The target was a bacterial NusG-like N-terminal domain-containing protein, or possibly a single domain of it. NusG-family proteins are best known as transcription factors that associate with RNA polymerase.

Target sequence: MKWYVLYTRPHHERVVYERLLRKGFEVYLPLAVVWRQSTGRSRKASIPLFARHVFVHSYLEMYAHLELIGIPGVVRLLEDPQGEFLVVPEEEIRILRQLSGAGVPLGRAGYPTEGWHAQVVEGPLRGITGVIREGSQKTLLVPIHALRVSVTVEISPSQVMPCVDVWGRLTPSHCPTG

The binder was a helical miniprotein of 77 residues.

Starting design: DDNFYFDELEYMMDELGGSERQRRAYRKARRSRNPRRARRAYLAALEAYYERADRGEEVDEEDLLFFFIAALEAEDQ

In silico complex, binder last:
Amino acid sequence: MKWYVLYTRPHHERVVYERLLRKGFEVYLPLAVVWRQSTGRSRKASIPLFARHVFVHSYLEMYAHLELIGIPGVVRLLEDPQGEFLVVPEEEIRILRQLSGAGVPLGRAGYPTEGWHAQVVEGPLRGITGVIREGSQKTLLVPIHALRVSVTVEISPSQVMPCVDVWGRLTPSHCPTG
Amino acid sequence: DDNFYFDELEYMMDELGGSERQRRAYRKARRSRNPRRARRAYLAALEAYYERADRGEEVDEEDLLFFFIAALEAEDQ
Repeated sequence: MKWYVLYTRPHHERVVYERLLRKGFEVYLPLAVVWRQSTGRSRKASIPLFARHVFVHSYLEMYAHLELIGIPGVVRLLEDPQGEFLVVPEEEIRILRQLSGAGVPLGRAGYPTEGWHAQVVEGPLRGITGVIREGSQKTLLVPIHALRVSVTVEISPSQVMPCVDVWGRLTPSHCPTG
Repeated sequence: DDNFYFDELEYMMDELGGSERQRRAYRKARRSRNPRRARRAYLAALEAYYERADRGEEVDEEDLLFFFIAALEAEDQ
């Protein structure tokens, strides 16, 4: 089984998620916790981390893709540049679950093109690797390579450790970490 | 999550600048803490909105917000 991405009509993420569950699919809708001030009071709310995106775990064999795109609110399965259905690695789904499950505010950013690899060494996000940009050391950019975007999270500099090569040099964001 | 659909409505009002009447209806509905009714209202609003949009009617997201609030008020009766 692999993780695929359903692209939905606007505001259909939640209903598509529930429709998939009712059909017996393993499905994931990552939510971001945000702070809202609607009546002079701050409170936490959860909104889809990736608007119009719902993740489904499937074999996608025979007519399964036709069943998925037939669900009301689904526009299409996302494809990679080669025209194959886009696959999200299991590790990236695990990272998203850890980020979403930490209960901290999350954001989105572009795919990192500059900065240095770092790893979270304490707290609920321990073990996650991401990118810290020069001058923005309070924000960890966690790349989701399948989607070519980042999830951002606020961190303390004491919670992260720079990744270094065998020579003790910082690992630039454009270099593979393995 | 009990607030699954209420959170979406709050987000929409913040993005679209919901009226005070709409915000009052939202606060009343959210205090009831009835997630099943919120879900039904949300589905009804989407159905009404996209049924019109699919027929080629000019509708926008403010219309969707209006439908959602109206459906919530109907669920309170």

Structures and outcomes alike were computed, from predicted complexes judged at their interface, and nothing was measured. Whether any of these designs really binds is unknown.

In the starting design, helix 1 of the binder crossed the target's helix and neighboring strands. Its F4 and Y5 lay against the target's R14, E8 paired with R14 and H11, and E10 formed a salt bridge with R43. Helix 3 ran beside the target's helix: binder R39 met E18, L43 and L46 covered V15, and D54 paired with R9 in the adjoining loop. From helix 4, E61 and L64 reached H11. Each later design altered the best one so far, called the parent, and replaced it only by ranking higher.

## Y42F and E61D

The first design changed two binder residues that met the target's H11. On helix 3, Y42 hydrogen-bonded to the backbone of H11 and rested on H11 and V15. On helix 4, E61 hydrogen-bonded to H11 and lay against it. The design ranked far lower than the parent, which was kept. The binder was no longer placed reliably, so no new contacts could be read. Phenylalanine has no hydroxyl with which to keep the hydrogen bond of Y42, which may have contributed, but the pair was not separated.

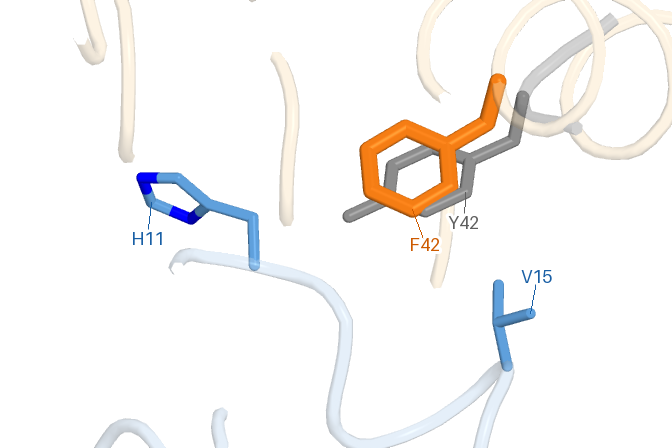
Y42F in close-up, with the old side chain in gray, the new one in orange and the target's H11 and V15 in blue. Throughout, dashed lines are the polar contacts of just the one model drawn; some don't hold up in repeat predictions, and the text doesn't count them.

## F4Y, Y42F and E61D

This design repeated that pair and added F4Y on helix 1. F4 packed against the target's R14 and L29, while its backbone hydrogen-bonded to R14. The outcome was again a far lower rank, and the parent stayed. With no dependable pose, the effect of Y4 could not be seen. The missing hydroxyl at position 42 remained a plausible factor, and nothing here isolated F4Y.

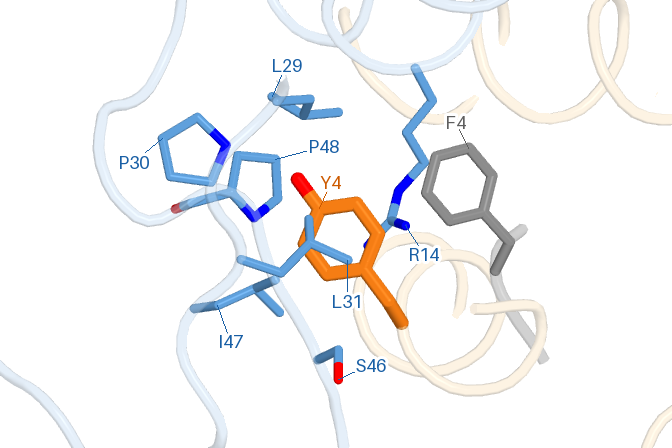
F4Y laid onto the pose of the earlier design, near the target's R14, L29, L31 and P48.

## Y5D and E8L

Both substitutions fell on helix 1. Y5 lay against the target's R14, V15 and E18 and hydrogen-bonded to E18; E8 formed a salt bridge with R14 and a hydrogen bond with H11. Against the parent, which was retained, this design ranked far lower, and its position on the target was not predicted with confidence. A likely reason is charge: D5 would bring a negative group towards E18, while L8 could not pair with R14.

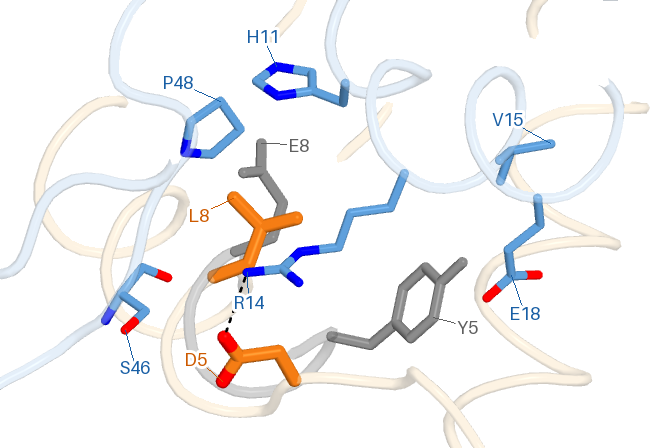
Y5D and E8L beside the target's H11, R14, V15 and E18.

## F4Y, Y26L and K28R

F4Y returned, now with two substitutions on helix 2. F4 still had its contacts with the target's R14 and L29, whereas Y26 only brushed R43 and K28 had no steady contact. The design ranked far lower, and the parent was carried forward. No trustworthy pose emerged, and the old contacts did not explain so large a drop, since two of the three residues had done little at the interface.

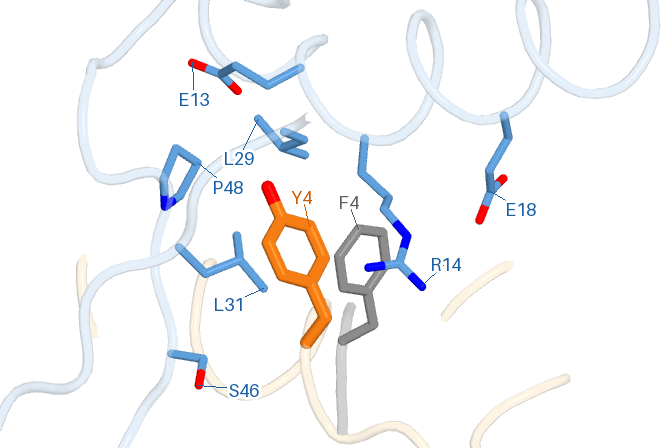
F4Y near the target's R14, L29, L31 and P48.

## E8N, R27I and L43W

Here E8 lost its charge, R27 on helix 2 gave up its packing against the target's T39, and L43 on helix 3, which covered V15, became a much larger tryptophan. The result ranked far lower than the parent, which remained in place, and the binder had no settled position. Asparagine is neutral and could not maintain the salt bridge between E8 and R14, a possible cause among three.

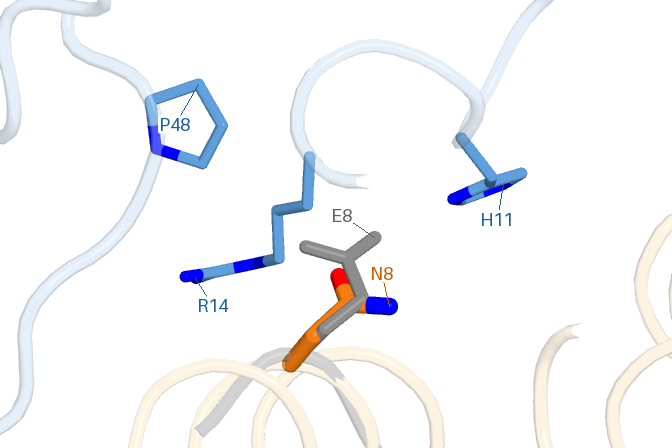
E8N laid onto the pose of the earlier design, near the target's H11, R14 and P48.

## F4D, R39Q and Y50E

F4 touched the target's R14 and L29. On helix 3, R39 formed a salt bridge with E18, though near the like-charged R22, and Y50 packed against R9 and H12 and hydrogen-bonded to the backbone of P10. This design ranked lower, by a plain rather than a large margin, and the parent stood. Its pose was too uncertain to show replacement contacts. Uncharged Q39 could not form the salt bridge with E18, which may have counted against it.

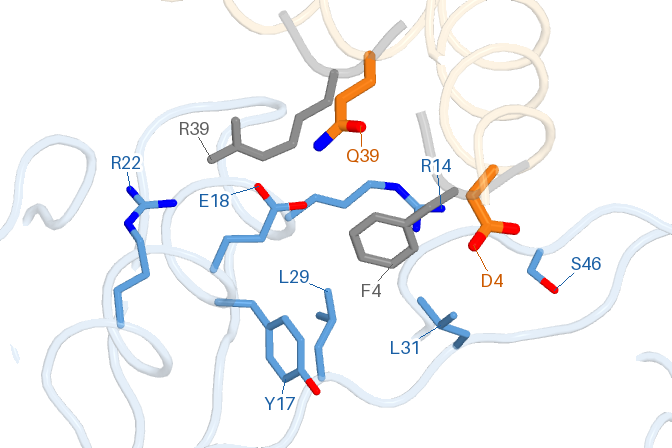
F4D and R39Q near the target's R14, E18, R22 and L29.

## R30H and E61D

R30 on helix 2 sat close to the target's R43, a residue of the same charge, while E61 held its hydrogen bond to H11. The design ranked far lower than the parent, which was kept, and again lacked a reliable pose. The contacts did not account for this: R30 had no favorable partner to lose, and aspartate retains the acidic character of E61.

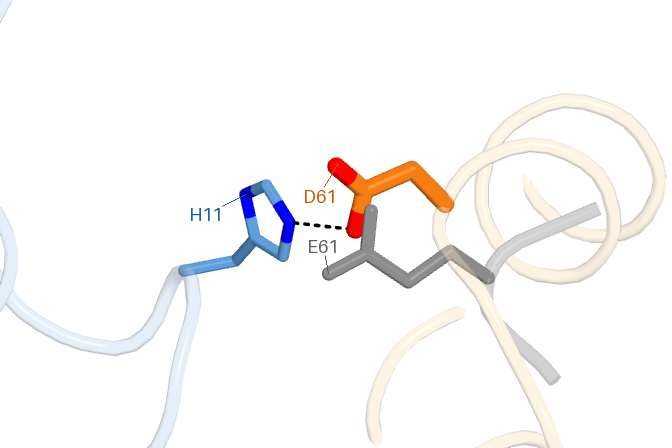
E61D beside the target's H11.

## F4Y and L16A

F4Y was tried with L16A, also on helix 1. F4 packed against the target's R14 and L29 and L16 touched nothing steadily. The design ranked lower, and the parent remained. This time the pose was clear: Y4 lay against R14, L31 and P48, and L46 gained contact with H11, but E8 lost all its contacts with H11 and R14. The loss of that charged pairing probably outweighed the gains, though neither substitution could be singled out.

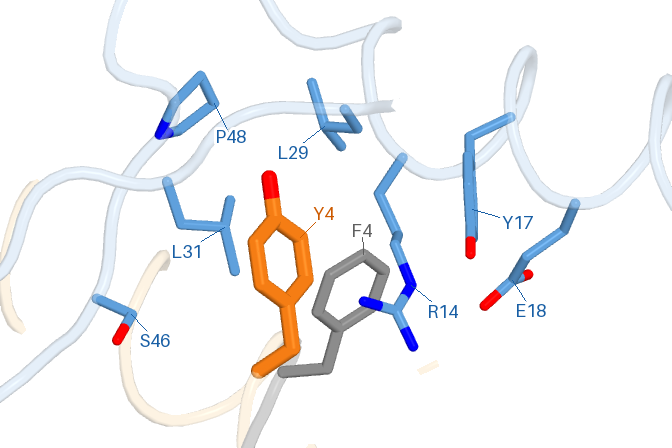
F4Y near the target's R14, L29, L31 and P48.

## E8I and E10Q

Two acidic residues of helix 1 became neutral. E8 paired with the target's R14 and H11; E10 formed a salt bridge with R43, hydrogen-bonded to S38 and packed against R36. The design ranked far lower than the parent, which went forward unchanged, and its placement was unreliable. Removing two negative charges that faced arginines at once was the likeliest liability, without showing which mattered more.

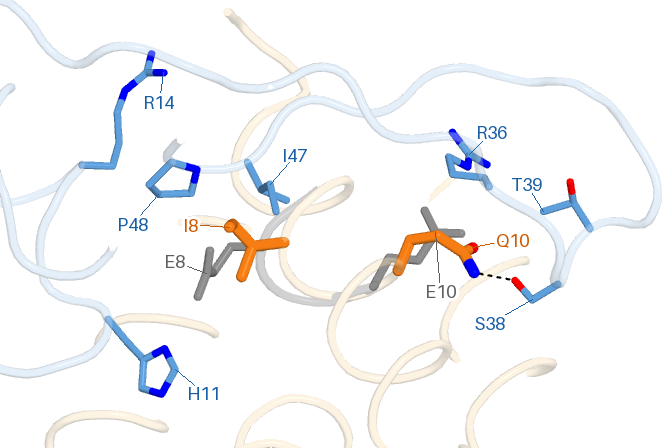
E8I and E10Q near the target's H11, R14, R36 and S38.

## N3D and Y50D

N3, in the loop before helix 1, had no steady contact. Y50 packed against the target's R9 and H12 and hydrogen-bonded to the backbone of P10. This design ranked higher and became the parent. D50 formed a salt bridge with R9 and a hydrogen bond with H12, while D3 stayed clear of the target. Elsewhere, F4 lost its backbone hydrogen bond to R14, Y5 came away from V15 and E18, and E8 now sat near the like-charged E13. The new charge pairing with R9 probably helped.

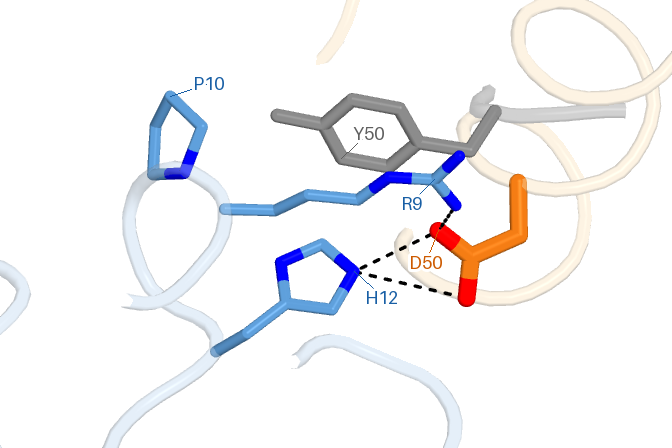
Y50D beside the target's R9, P10 and H12.

## F4W and M12A

In the new parent, F4 packed against the target's R14 and M12, also on helix 1, against H11. The double substitution ranked lower, so that parent was retained. W4 still lay on R14, but A12 only grazed H11. E8 regained its salt bridge with R14 but no longer packed against H11, and Y49 reached P10. The small alanine offered less surface to H11, which may be part of the reason.

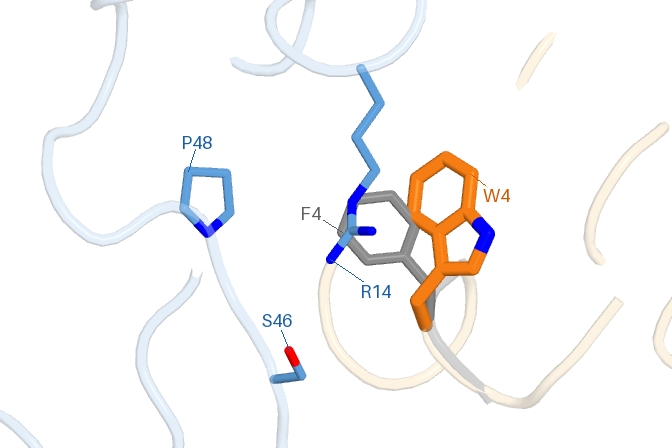
F4W near the target's R14, S46 and P48.

## E8Y, E15K and E61D

E8 now hydrogen-bonded to and packed against the target's H11, but sat near E13. E15 on helix 1 had no steady contact, and E61 touched P10 and H11 and hydrogen-bonded to H11. The design ranked higher and became the parent. Y8 packed against I47, K15 remained free, and D61 kept its hydrogen bond to H11. Y5 recovered V15 and E18, although D7 lost a salt bridge with R43 and M12 its contact with H11. Exchanging a charge near E13 for an aromatic ring on I47 may have helped, but the three substitutions came together.

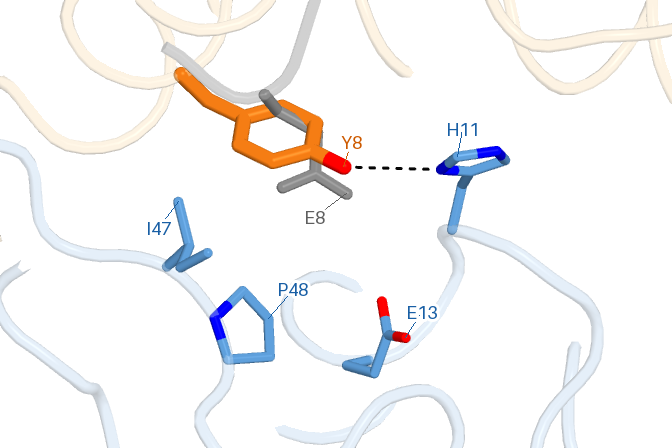
E8Y near the target's H11, E13, I47 and P48.

## Y26L and A53E

Y26 had no steady contact in this parent, and A53 on helix 3 came only marginally near the target's R9. The design ranked lower, and the parent was kept. E53 did form a salt bridge with R9, and F4 and Y8 gained P48, but Y11 lost R36, Y42 lost V15 and Y49 lost H11. The added charge was perhaps of little use because D50 already paired with R9.

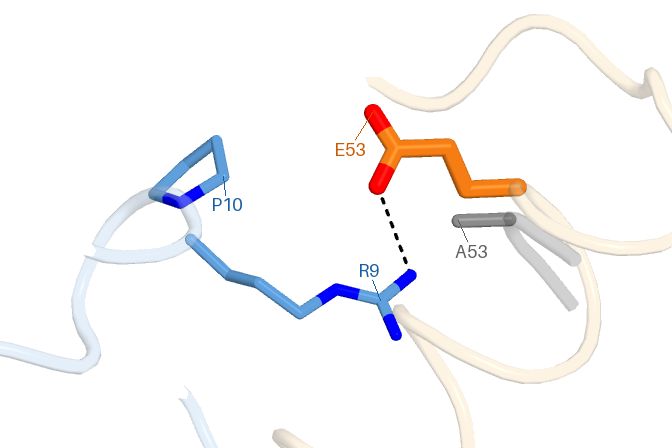
A53E beside the target's R9 and P10.

## D1V and E10I

D1, in the opening loop, barely reached the target's R14, whereas E10 packed against R36 and formed salt bridges with R36 and R43. The design ranked level with the parent, which was left in place. Neither V1 nor I10 made a steady contact; F4 gained P48 and Y49 lost H11. The contacts did not explain how the loss of two salt bridges left the ranking unmoved.

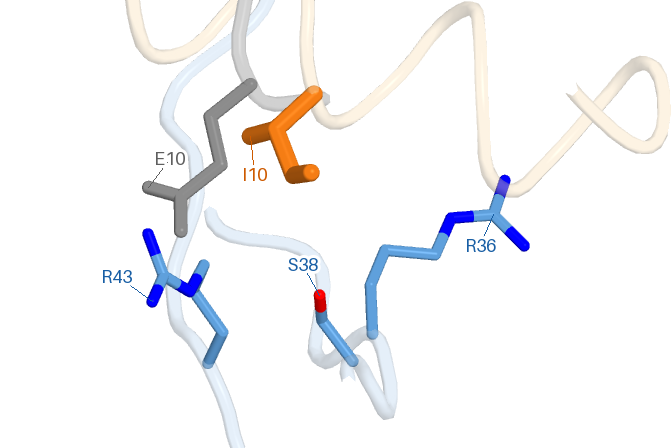
E10I near the target's R36, S38 and R43.

## F4Y and R36A

F4Y was paired with a substitution at the binder's own R36, on helix 3. F4 lay against the target's R14 and L31; the binder's R36 touched nothing steadily. The design ranked higher and became the parent. Y4 held the same two contacts and A36 made none, so the contacts did not reveal the source of the gain or which substitution supplied it.

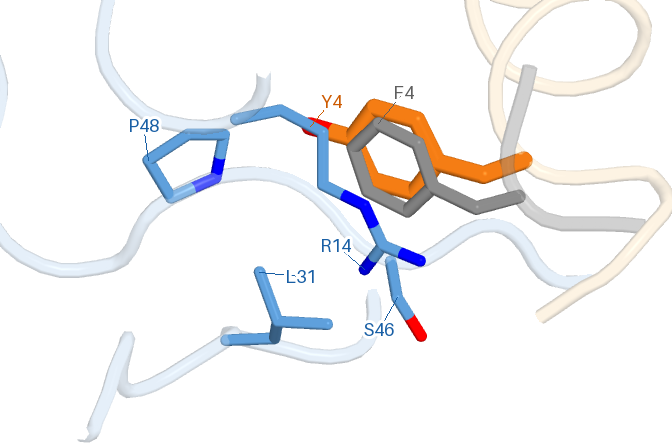
F4Y near the target's R14, L31, S46 and P48.

## L16Y and K28R

Neither L16 on helix 1 nor K28 on helix 2 had a steady contact with the target. The ranking was essentially unchanged, and the parent stayed. Y16 and R28 made no steady contact either, which fits positions lying outside the interface.

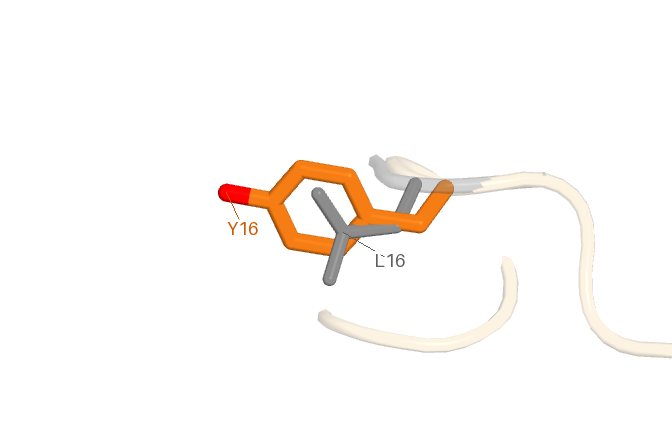
L16Y, with no target residue close enough to be drawn.

## R39Q and D50Y

Both substitutions were on helix 3. R39 formed a salt bridge with the target's E18, near R22; D50 formed one with R9 and hydrogen-bonded to H12. The design ranked far lower, and the parent was retained. The binder's placement was no longer dependable. Two charge pairs had been removed together, a reasonable but unproven cause.

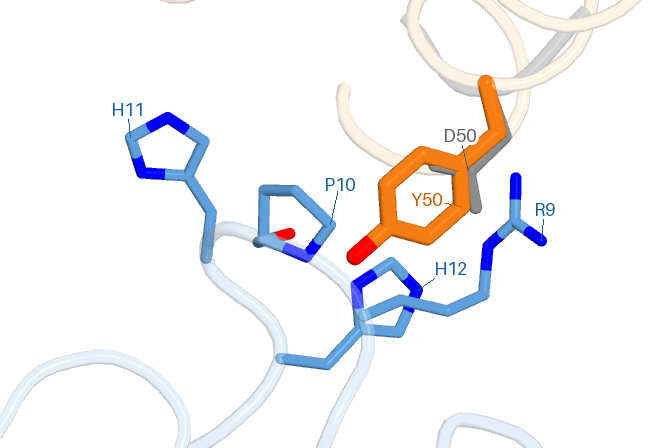
D50Y laid onto the pose of the earlier design, near the target's R9, P10, H11 and H12.

## The final design

The best design overall was the one that introduced F4Y and R36A. It also carried N3D, E8Y, E15K, Y50D and E61D, and ranked far higher than the starting design.

Final design: DDDYYFDYLEYMMDKLGGSERQRRAYRKARRSRNPARARRAYLAALEAYDERADRGEEVDDEDLLFFFIAALEAEDQ

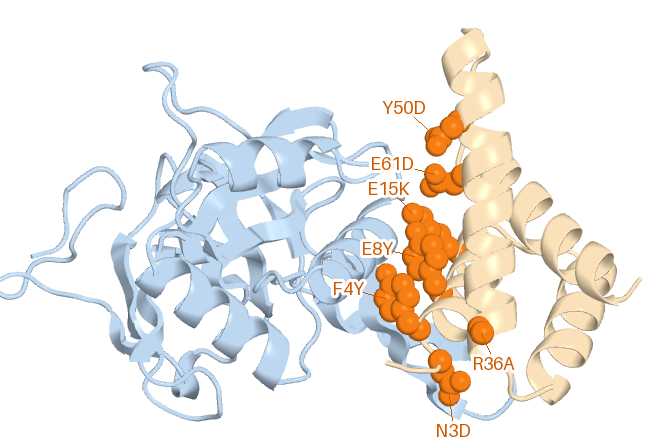
The whole final complex, with the target in pale blue, the binder in pale orange and the side chains that differ from the start as orange spheres.

## What this target wants from a binder

The predictions favored acidic side chains where the target shows arginines. D50 and D54 met R9, and D14 and E10 met R36. Aspartate at 50 accompanied a gain, and the design that reversed it fell far, though other substitutions were present each time. Acid was not equally necessary everywhere: E10I, with D1V, cost nothing in the later parent. The target's E18 called for the opposite charge, supplied by R39; both designs with R39Q ranked lower, but neither isolated it.

Along V15, the predicted interface used the nonpolar L43 and L46 with the aromatic Y5 and Y42. Y42 also hydrogen-bonded to the backbone of H11, and both designs with Y42F fell far, each alongside E61D. E61D itself later appeared in a design that ranked higher, so aspartate there was at least compatible with a good interface.

Near I47, Y8 served well in the later parent, while asparagine, leucine and isoleucine at position 8 appeared only in designs that fell from the earlier one. An aromatic residue at position 4 suited R14 and L31, but the choice between phenylalanine and tyrosine stayed open, since F4Y appeared in designs that fell as well as one that rose.

The predictions therefore advise against placing acid beside E18, removing several charge pairs at once, or adding a further acid near R9 at the expense of packing elsewhere. Positions 16 and 28, away from the interface, offered more freedom.